Researcher: Which surface does this nanobody cover? Its target is a transcobalamin-like C-terminal domain-containing protein from Ligilactobacillus pobuzihii.

Target sequence: MVGCSTNKSNQTTKPNNQISVTYQLQNNGKKIAEKKVHTKKNAKVITGLKKAWTVKDKEGMITSIDGHQQDTDKNIFWTYTINDKTIKKGAQEQKVKNNDKVTFNLSKYQDD

Starting nanobody: QVQLQESGGGLVQAGGSLRLSCATSTHISSLYYVAWFRQAPGKEREFVAVLSRSGGSTDYANSVKNRFTISRDNAKNTVYLQMNSLKPEDTAVYYCAAVDRRVVGYFPDSYDNWGQGTQVTVSS

This is the structural model for those sequences.
Amino acid sequence: MVGCSTNKSNQTTKPNNQISVTYQLQNNGKKIAEKKVHTKKNAKVITGLKKAWTVKDKEGMITSIDGHQQDTDKNIFWTYTINDKTIKKGAQEQKVKNNDKVTFNLSKYQDD
Amino acid sequence: QVQLQESGGGLVQAGGSLRLSCATSTHISSLYYVAWFRQAPGKEREFVAVLSRSGGSTDYANSVKNRFTISRDNAKNTVYLQMNSLKPEDTAVYYCAAVDRRVVGYFPDSYDNWGQGTQVTVSS
């Protein structure tokens, strides 16, 4: 049996299931933080958020991000957009795509 | 279209209790969230309490926490809001709302189905 005396170089490719998503935090529309996060394809919004900052939630209903707590008595909550579109689907259900910009804003909720 | 009907409102003195009921026209297990909101005159609707289908996403507004309890009876297709230690600032029309999918459960705009409301008045 012939043995090879040199290590064969395996060509490796990057996993094609990884995406890049930008997460931004705002307070009353003012940017307070931003991070680029790498996740797997079809990851949920909440996955990358938890990679970026400490998040408190109840099954995807977010109560705090990076120590910024909602205030239910003052009607102040976290909402989010993807690419400037308001998303009503919960962060644990909504998927992200490569190069998405996810913006979480802590502000007073107003009925429209 | 799910129909919701609140009942159990009324006049009560401060320190008293009421239990609100929200009857649903469908199996309650088909609803992902049922929530209570309230609105005082001249104010926006505000979040009171939410219950997920699994029960794992129960949450309350800070001002009602430890005084109010949201619960459900699947056999009766009814969600309840037990309100204890009532205060004059709890005076409002109470609405129940429901949605059959996972949304951000704090926001009135997330809910597709609403009851007509029931008045709760707490006298001092």

Modeller: It covers several strands and their adjoining loops, where the target presents M61, F77 and Y109 among charged residues such as K58, E59, K88 and D111. Numbering runs sequentially along each chain and follows no antibody scheme. All structures and effects on binding here are a model's predictions, plausible perhaps, but unmeasured. Each variant is compared with its parent, the best design up to that point.

Researcher: Were the binder to carry D59->I, G105->E and S110->R, how would it fare?

Modeller: Likely worse than the parent. Isoleucine still rests against target K58 but cannot keep the aspartate's salt bridge to it. The new glutamate and arginine reach target M61 and K88 respectively, while binder Y106 loses its hold on target M61 and its hydrogen bond to Q70. Any of the three substitutions could be responsible.

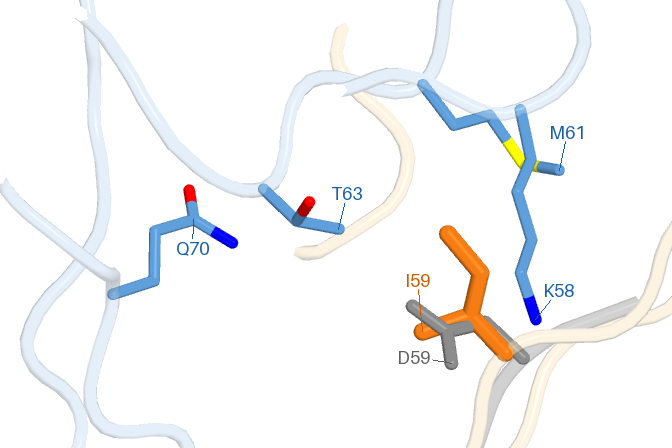
D59->I near target K58, M61, T63 and Q70, with the old side chain gray, the new one orange and target residues blue. The close-ups each come from a single predicted structure, whose polar contacts are dashed; the discussion ignores those that don't recur across predictions.

Researcher: Does the variant with Y33->F and S57->R have improved predicted binding?

Modeller: No, predicted binding declines. Phenylalanine covers target M61 as the CDR1 tyrosine does. In CDR2, arginine lies against target E59 without the serine's hydrogen bond, and the backbone of binder T58 lets go of target K58. The missing bond to E59 is a plausible cost.

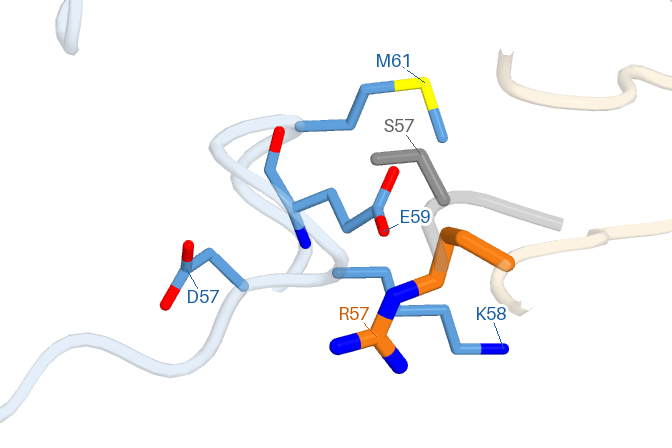
S57->R beside target D57, K58, E59 and M61.

Researcher: What happens to binding with G56->H and Y106->D?

Modeller: It likely goes down. Binder Y106, in CDR3, spans target M61, Q70 and F77, whereas aspartate reaches only M61, and the histidine finds no lasting partner. A short, charged side chain probably suits this largely nonpolar patch poorly, though its effect is not isolated.

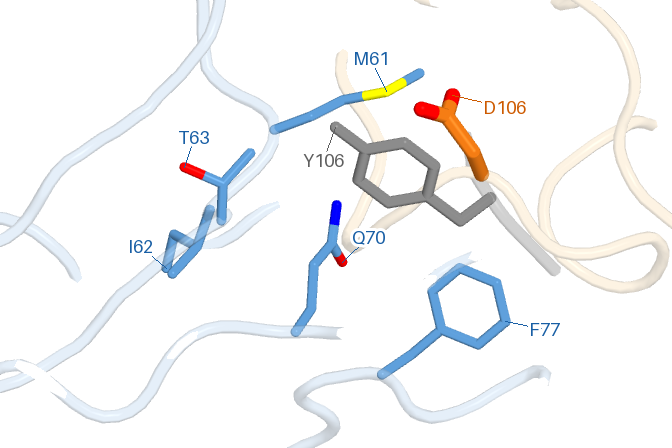
Y106->D with target M61, I62, T63, Q70 and F77.

Researcher: Is Y33->F with S54->F harmful or helpful to the complex?

Modeller: Neither; the prediction is roughly neutral. Binder position 33 stays on target M61, while position 54 gives up its hydrogen bond to target E59 and gains nothing. This suggests that neither original hydroxyl is essential, and that S57->R was the likelier liability when paired with Y33->F.

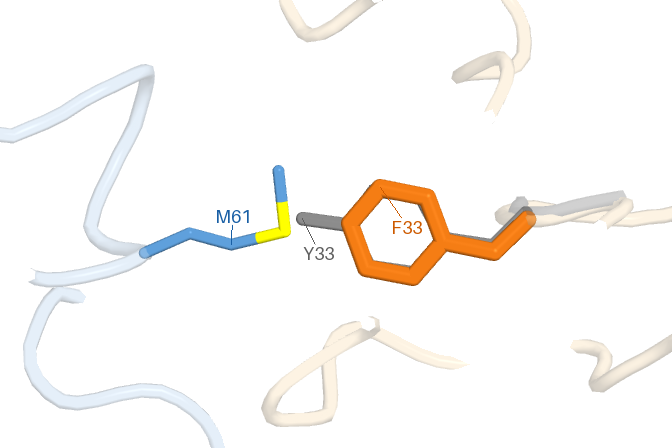
Y33->F next to target M61.

Researcher: Do Y32->H and V50->N reduce the expected affinity?

Modeller: Yes, they are predicted to reduce it. In the parent, binder Y32 only grazes target Q92, while V50 sits against target M61. A polar amide may be unwelcome beside that methionine, but the variant cannot be placed reliably, so its contacts are unknown.

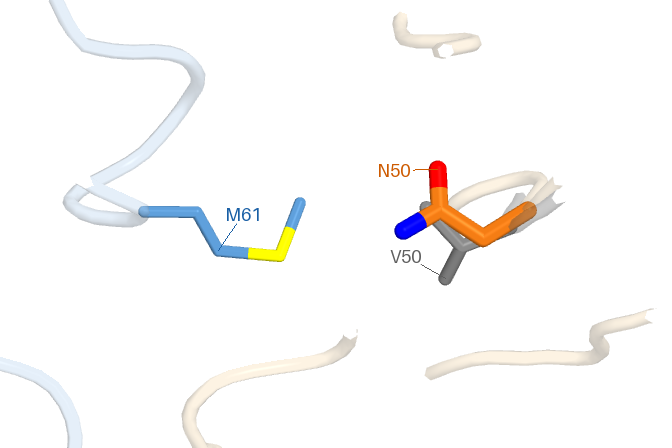
V50->N with target M61.

Researcher: Does Y33->P sacrifice predicted binding strength?

Modeller: Yes, a great deal of predicted strength is lost, and no dependable binding arrangement emerges. Proline removes the ring that lies on target M61, eliminates a backbone hydrogen bond donor and restricts the chain, so it may also distort the end of CDR1.

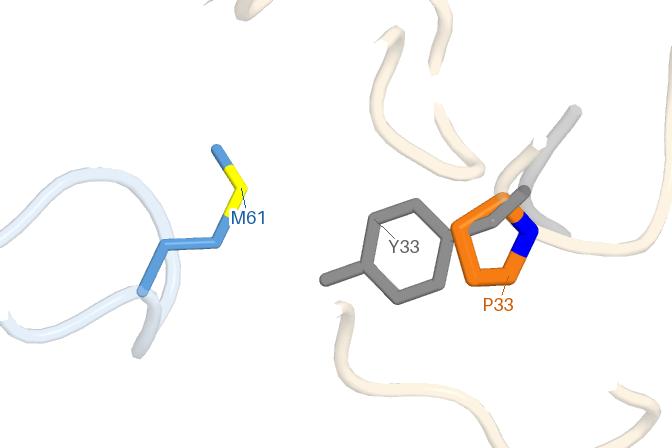
Y33->P beside target M61.

Researcher: How would a binder with S57->T and D109->R fare?

Modeller: Likely on par with the parent, which stays in place. Threonine keeps a hydroxyl and the hydrogen bond to target E59. Arginine loses the aspartate's hydrogen bond to target Y109, but stays against that ring and forms a salt bridge with target D112, so gains and losses may cancel.

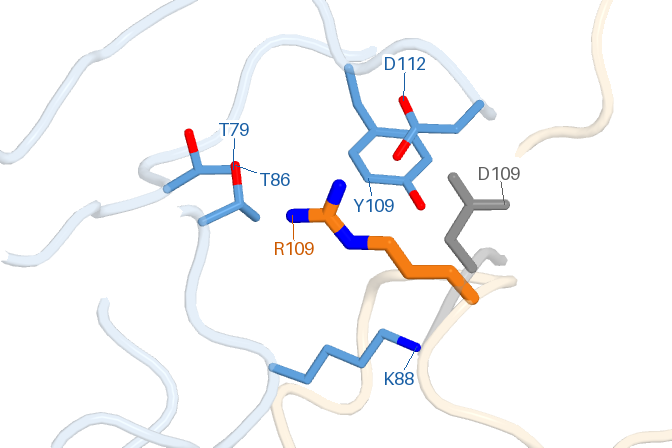
D109->R among target T79, K88, Y109 and D112.

Researcher: Is modelled binding improved by G105->Y with D109->L?

Modeller: No, modelled binding declines sharply, and the variant's placement is uncertain. In the parent, binder G105 lies close to target M61, and binder D109 hydrogen-bonds to target Y109. Tyrosine may not fit where glycine does, and leucine cannot make that bond, but the two effects cannot be separated.

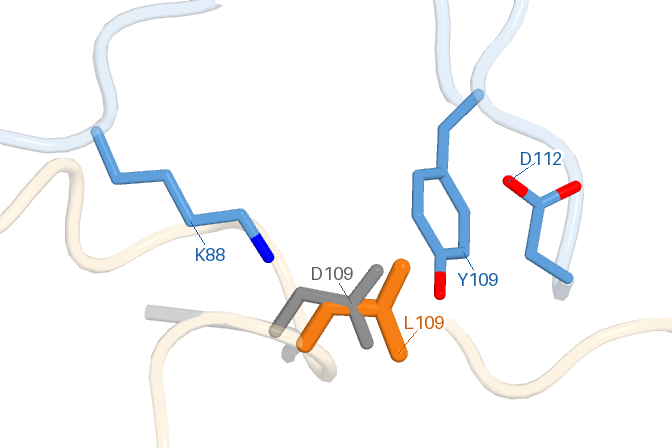
D109->L with target K88, Y109 and D112.

Researcher: What happens to binding in the variant with S52->G and R53->L?

Modeller: It likely goes up a lot, and this variant becomes the parent. Both new CDR2 residues merely brush target E59, and the old ones offer little contact either. Elsewhere, binder Y33 and E44 gain hydrogen bonds to the backbone of target E59 and D111 respectively, while binder S54 loses its side-chain bond to E59. Direct contacts hardly explain so large a gain; perhaps the loop settles differently around E59.

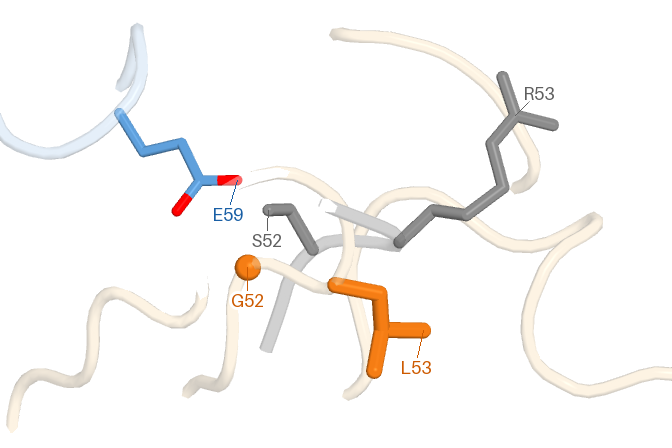
S52->G and R53->L near target E59.

Researcher: Are Y33->R and S54->E harmful or helpful to this new parent?

Modeller: Harmful, by prediction. Arginine reproduces the tyrosine's contacts with target M61 and the E59 backbone. Binder position 54, however, loses the hydrogen bond its backbone makes to target E59. Repulsion between the two glutamates is a reasonable guess, though the arginine may contribute.

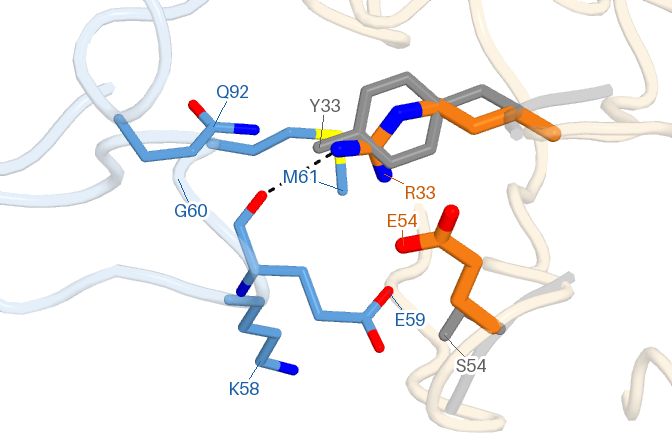
Y33->R and S54->E with target K58, E59, G60, M61 and Q92.

Researcher: Does D59->S reduce the binder's computed affinity?

Modeller: Yes, computed affinity falls steeply. The aspartate lies against target K58 and pairs with its charge, whereas the shorter, neutral serine scarcely reaches it. This lone substitution points to binder D59 as important, whether through charge, fit or both.

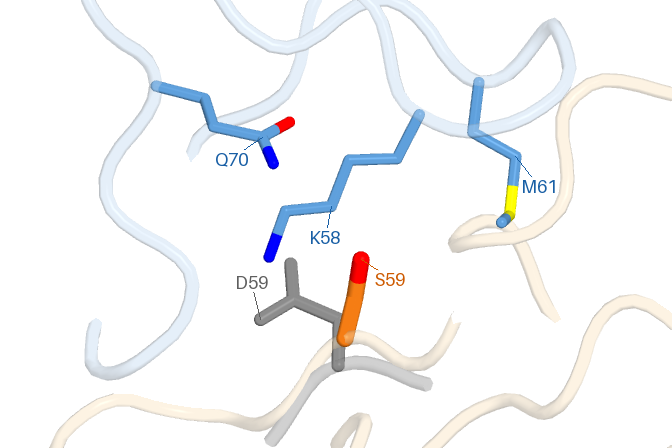
D59->S near target K58, M61 and Q70.

Researcher: Does F107->M sacrifice modelled binding strength?

Modeller: No, modelled strength improves, and the substitution is carried forward. Methionine keeps the phenylalanine's contacts with target T79 and Y109 and adds F77, while binder V104 gains a backbone-to-backbone hydrogen bond with target I62. A flexible side chain may let CDR3 seat more closely. The gain comes even though binder D59 loses its salt bridge to target K58, so that bridge alone may not explain the aspartate's value.

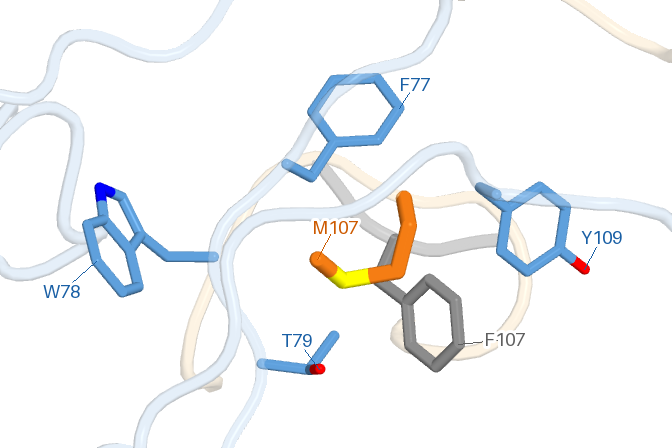
F107->M with target F77, W78, T79 and Y109.

Researcher: Were that parent to carry G52->S, V104->L and D109->L, how would it do?

Modeller: Likely far worse. The restored serine hydrogen-bonds to target E59, but the backbone of binder residues 54 to 56 releases it. Binder L104 still touches target Y80, yet lacks the valine's backbone bonds to target I62 and K88, while binder L109 stays on target Y109. Losing backbone bonds in both loops probably outweighs the gains.

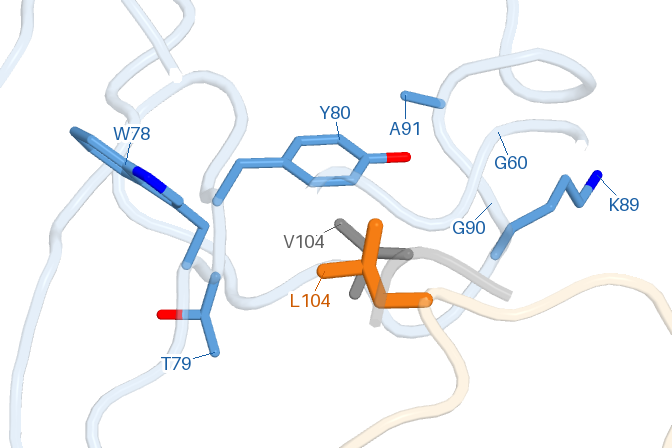
V104->L among target W78, T79, Y80, K89 and G90.

Researcher: Do S54->K, M107->P and S110->Y improve predicted binding?

Modeller: Yes, predicted binding improves, and all three pass into the parent. Tyrosine leans on target K88, where serine has no stable contact. Proline retains target F77 and Y109 while giving up T79, and lysine preserves the backbone bond to target E59. Binder D109 also gains a backbone bond to target K88, and binder R45 a hydrogen bond to target Y109. An aromatic ring suits the long hydrocarbon stem of K88, but no single substitution can take the credit.

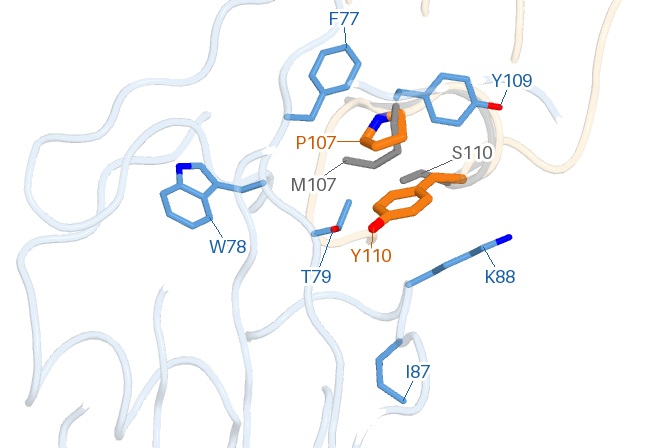
M107->P and S110->Y with target F77, T79, K88 and Y109.

Researcher: What becomes of binding with G56->R and P107->V?

Modeller: It likely drops a long way. Valine touches target F77 and Y109 just as proline does. However, binder positions 54 and 56 lose their backbone bonds to target E59, and binder V104 loses its bond to target I62. Glycine permits unusual backbone angles and proline restricts them, so either replacement may upset a loop's shape.

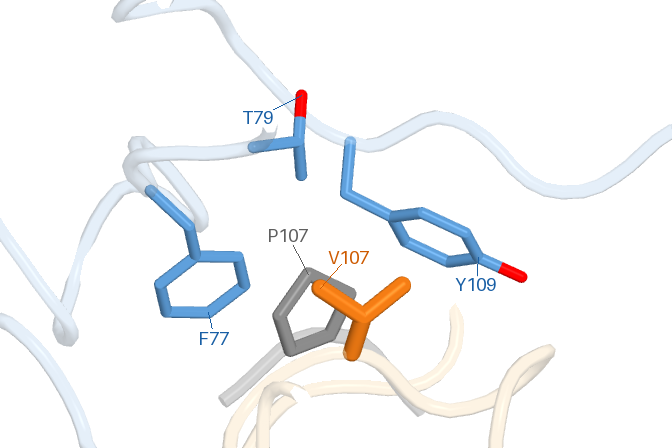
P107->V beside target F77, T79 and Y109.

Researcher: Is D59->S together with Y111->K helpful or harmful?

Modeller: Very harmful in the prediction, with no trustworthy geometry for the complex. In the parent, binder D59 rests on target K58, and binder Y111 only skims target M61. D59->S has already fared badly alone and might suffice, leaving the lysine's share unknown.

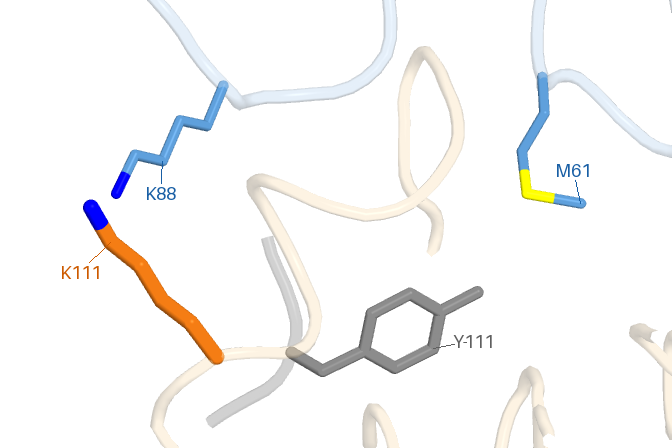
Y111->K with target M61 and K88, the variant laid onto the parent's pose.

Researcher: Do G52->T, G105->S and D109->H lower the expected affinity?

Modeller: Yes, expected affinity is lower. Threonine presses against target E59, and the backbone bonds from binder residues 54 to 56 disappear, as in the variant with G52->S. Histidine also forfeits the aspartate's salt bridge with target K88. The serine's new hydrogen bond to the backbone of target W78 apparently does not compensate.

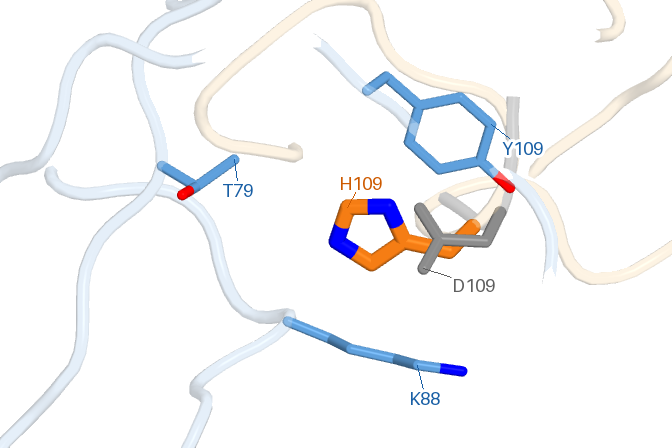
D109->H near target T79, K88 and Y109.

Researcher: Is computed binding strength sacrificed by Y106->T and D109->R?

Modeller: Yes, computed strength suffers greatly. The tyrosine covers target M61, T63, Q70, T72 and F77, of which threonine keeps only M61 and F77. Arginine reaches the backbone of target Q110 but loses the aspartate's salt bridge and backbone bond to target K88. Since D109->R appeared in a neutral variant, the lost ring is the stronger suspect, although that was on a different parent.

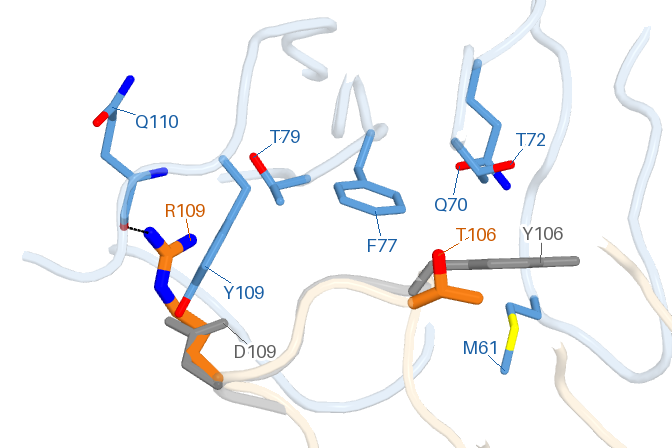
Y106->T and D109->R with target M61, Q70, T72, F77, Y109 and Q110.

Researcher: How would the binder fare with L53->Y?

Modeller: Likely worse than the parent. Either side chain makes only glancing contact with target E59, yet with tyrosine the backbone of binder residues 54 to 56 no longer bonds to it. Position 53 therefore seems to act through the shape of the loop.

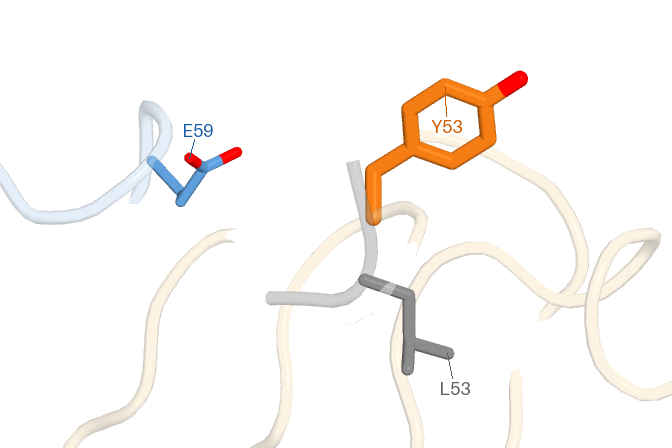
L53->Y next to target E59.

Researcher: Which design comes out best overall?

Modeller: The one carrying S52->G, R53->L, S54->K, F107->P (by way of methionine) and S110->Y. It is predicted to bind far better than the starting nanobody, and its interface is modelled with confidence.

Final sequence: QVQLQESGGGLVQAGGSLRLSCATSTHISSLYYVAWFRQAPGKEREFVAVLGLKGGSTDYANSVKNRFTISRDNAKNTVYLQMNSLKPEDTAVYYCAAVDRRVVGYPPDYYDNWGQGTQVTVSS

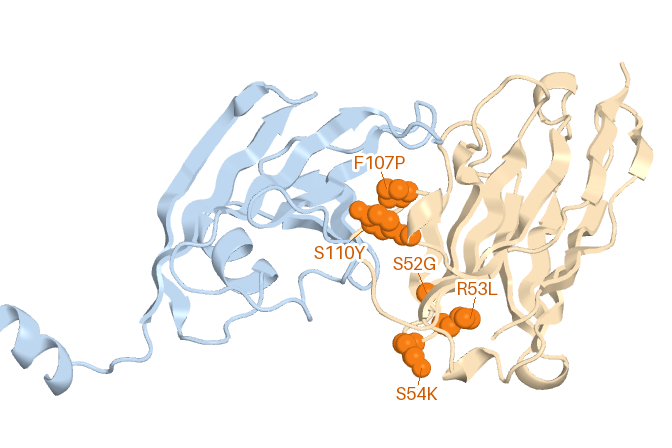
The whole final complex, with the target pale blue, the binder pale orange and side chains that differ from the start as orange spheres.

Researcher: What does this target want from a binder?

Modeller: The predictions favor a CDR2 that holds target E59 with the backbone of binder residues 54 to 57, helped by a small hydroxyl side chain at 57. Glycine at 52 and 56 and leucine at 53 appear to support that shape. Lysine fits at 54, whereas glutamate there accompanies a loss.

Around target M61, they favor an aromatic ring at binder position 33, valine at 50, and a tyrosine at 106 that stretches across to target Q70 and F77. Binder position 59 does best as aspartate, beside target K58. In CDR3, they favor V104 with its backbone paired to target I62 and K88, methionine or proline at 107 against target F77 and Y109, and binder D109 and Y110 around target K88.

The clearest things to avoid, each seen in isolation, are proline at binder position 33, serine at 59 and, less severely, tyrosine at 53. Combined substitutions also argue against shrinking binder Y106 or replacing the glycines at 52, 56 and 105. Across these predictions, a new side-chain contact seldom makes up for lost backbone hydrogen bonds.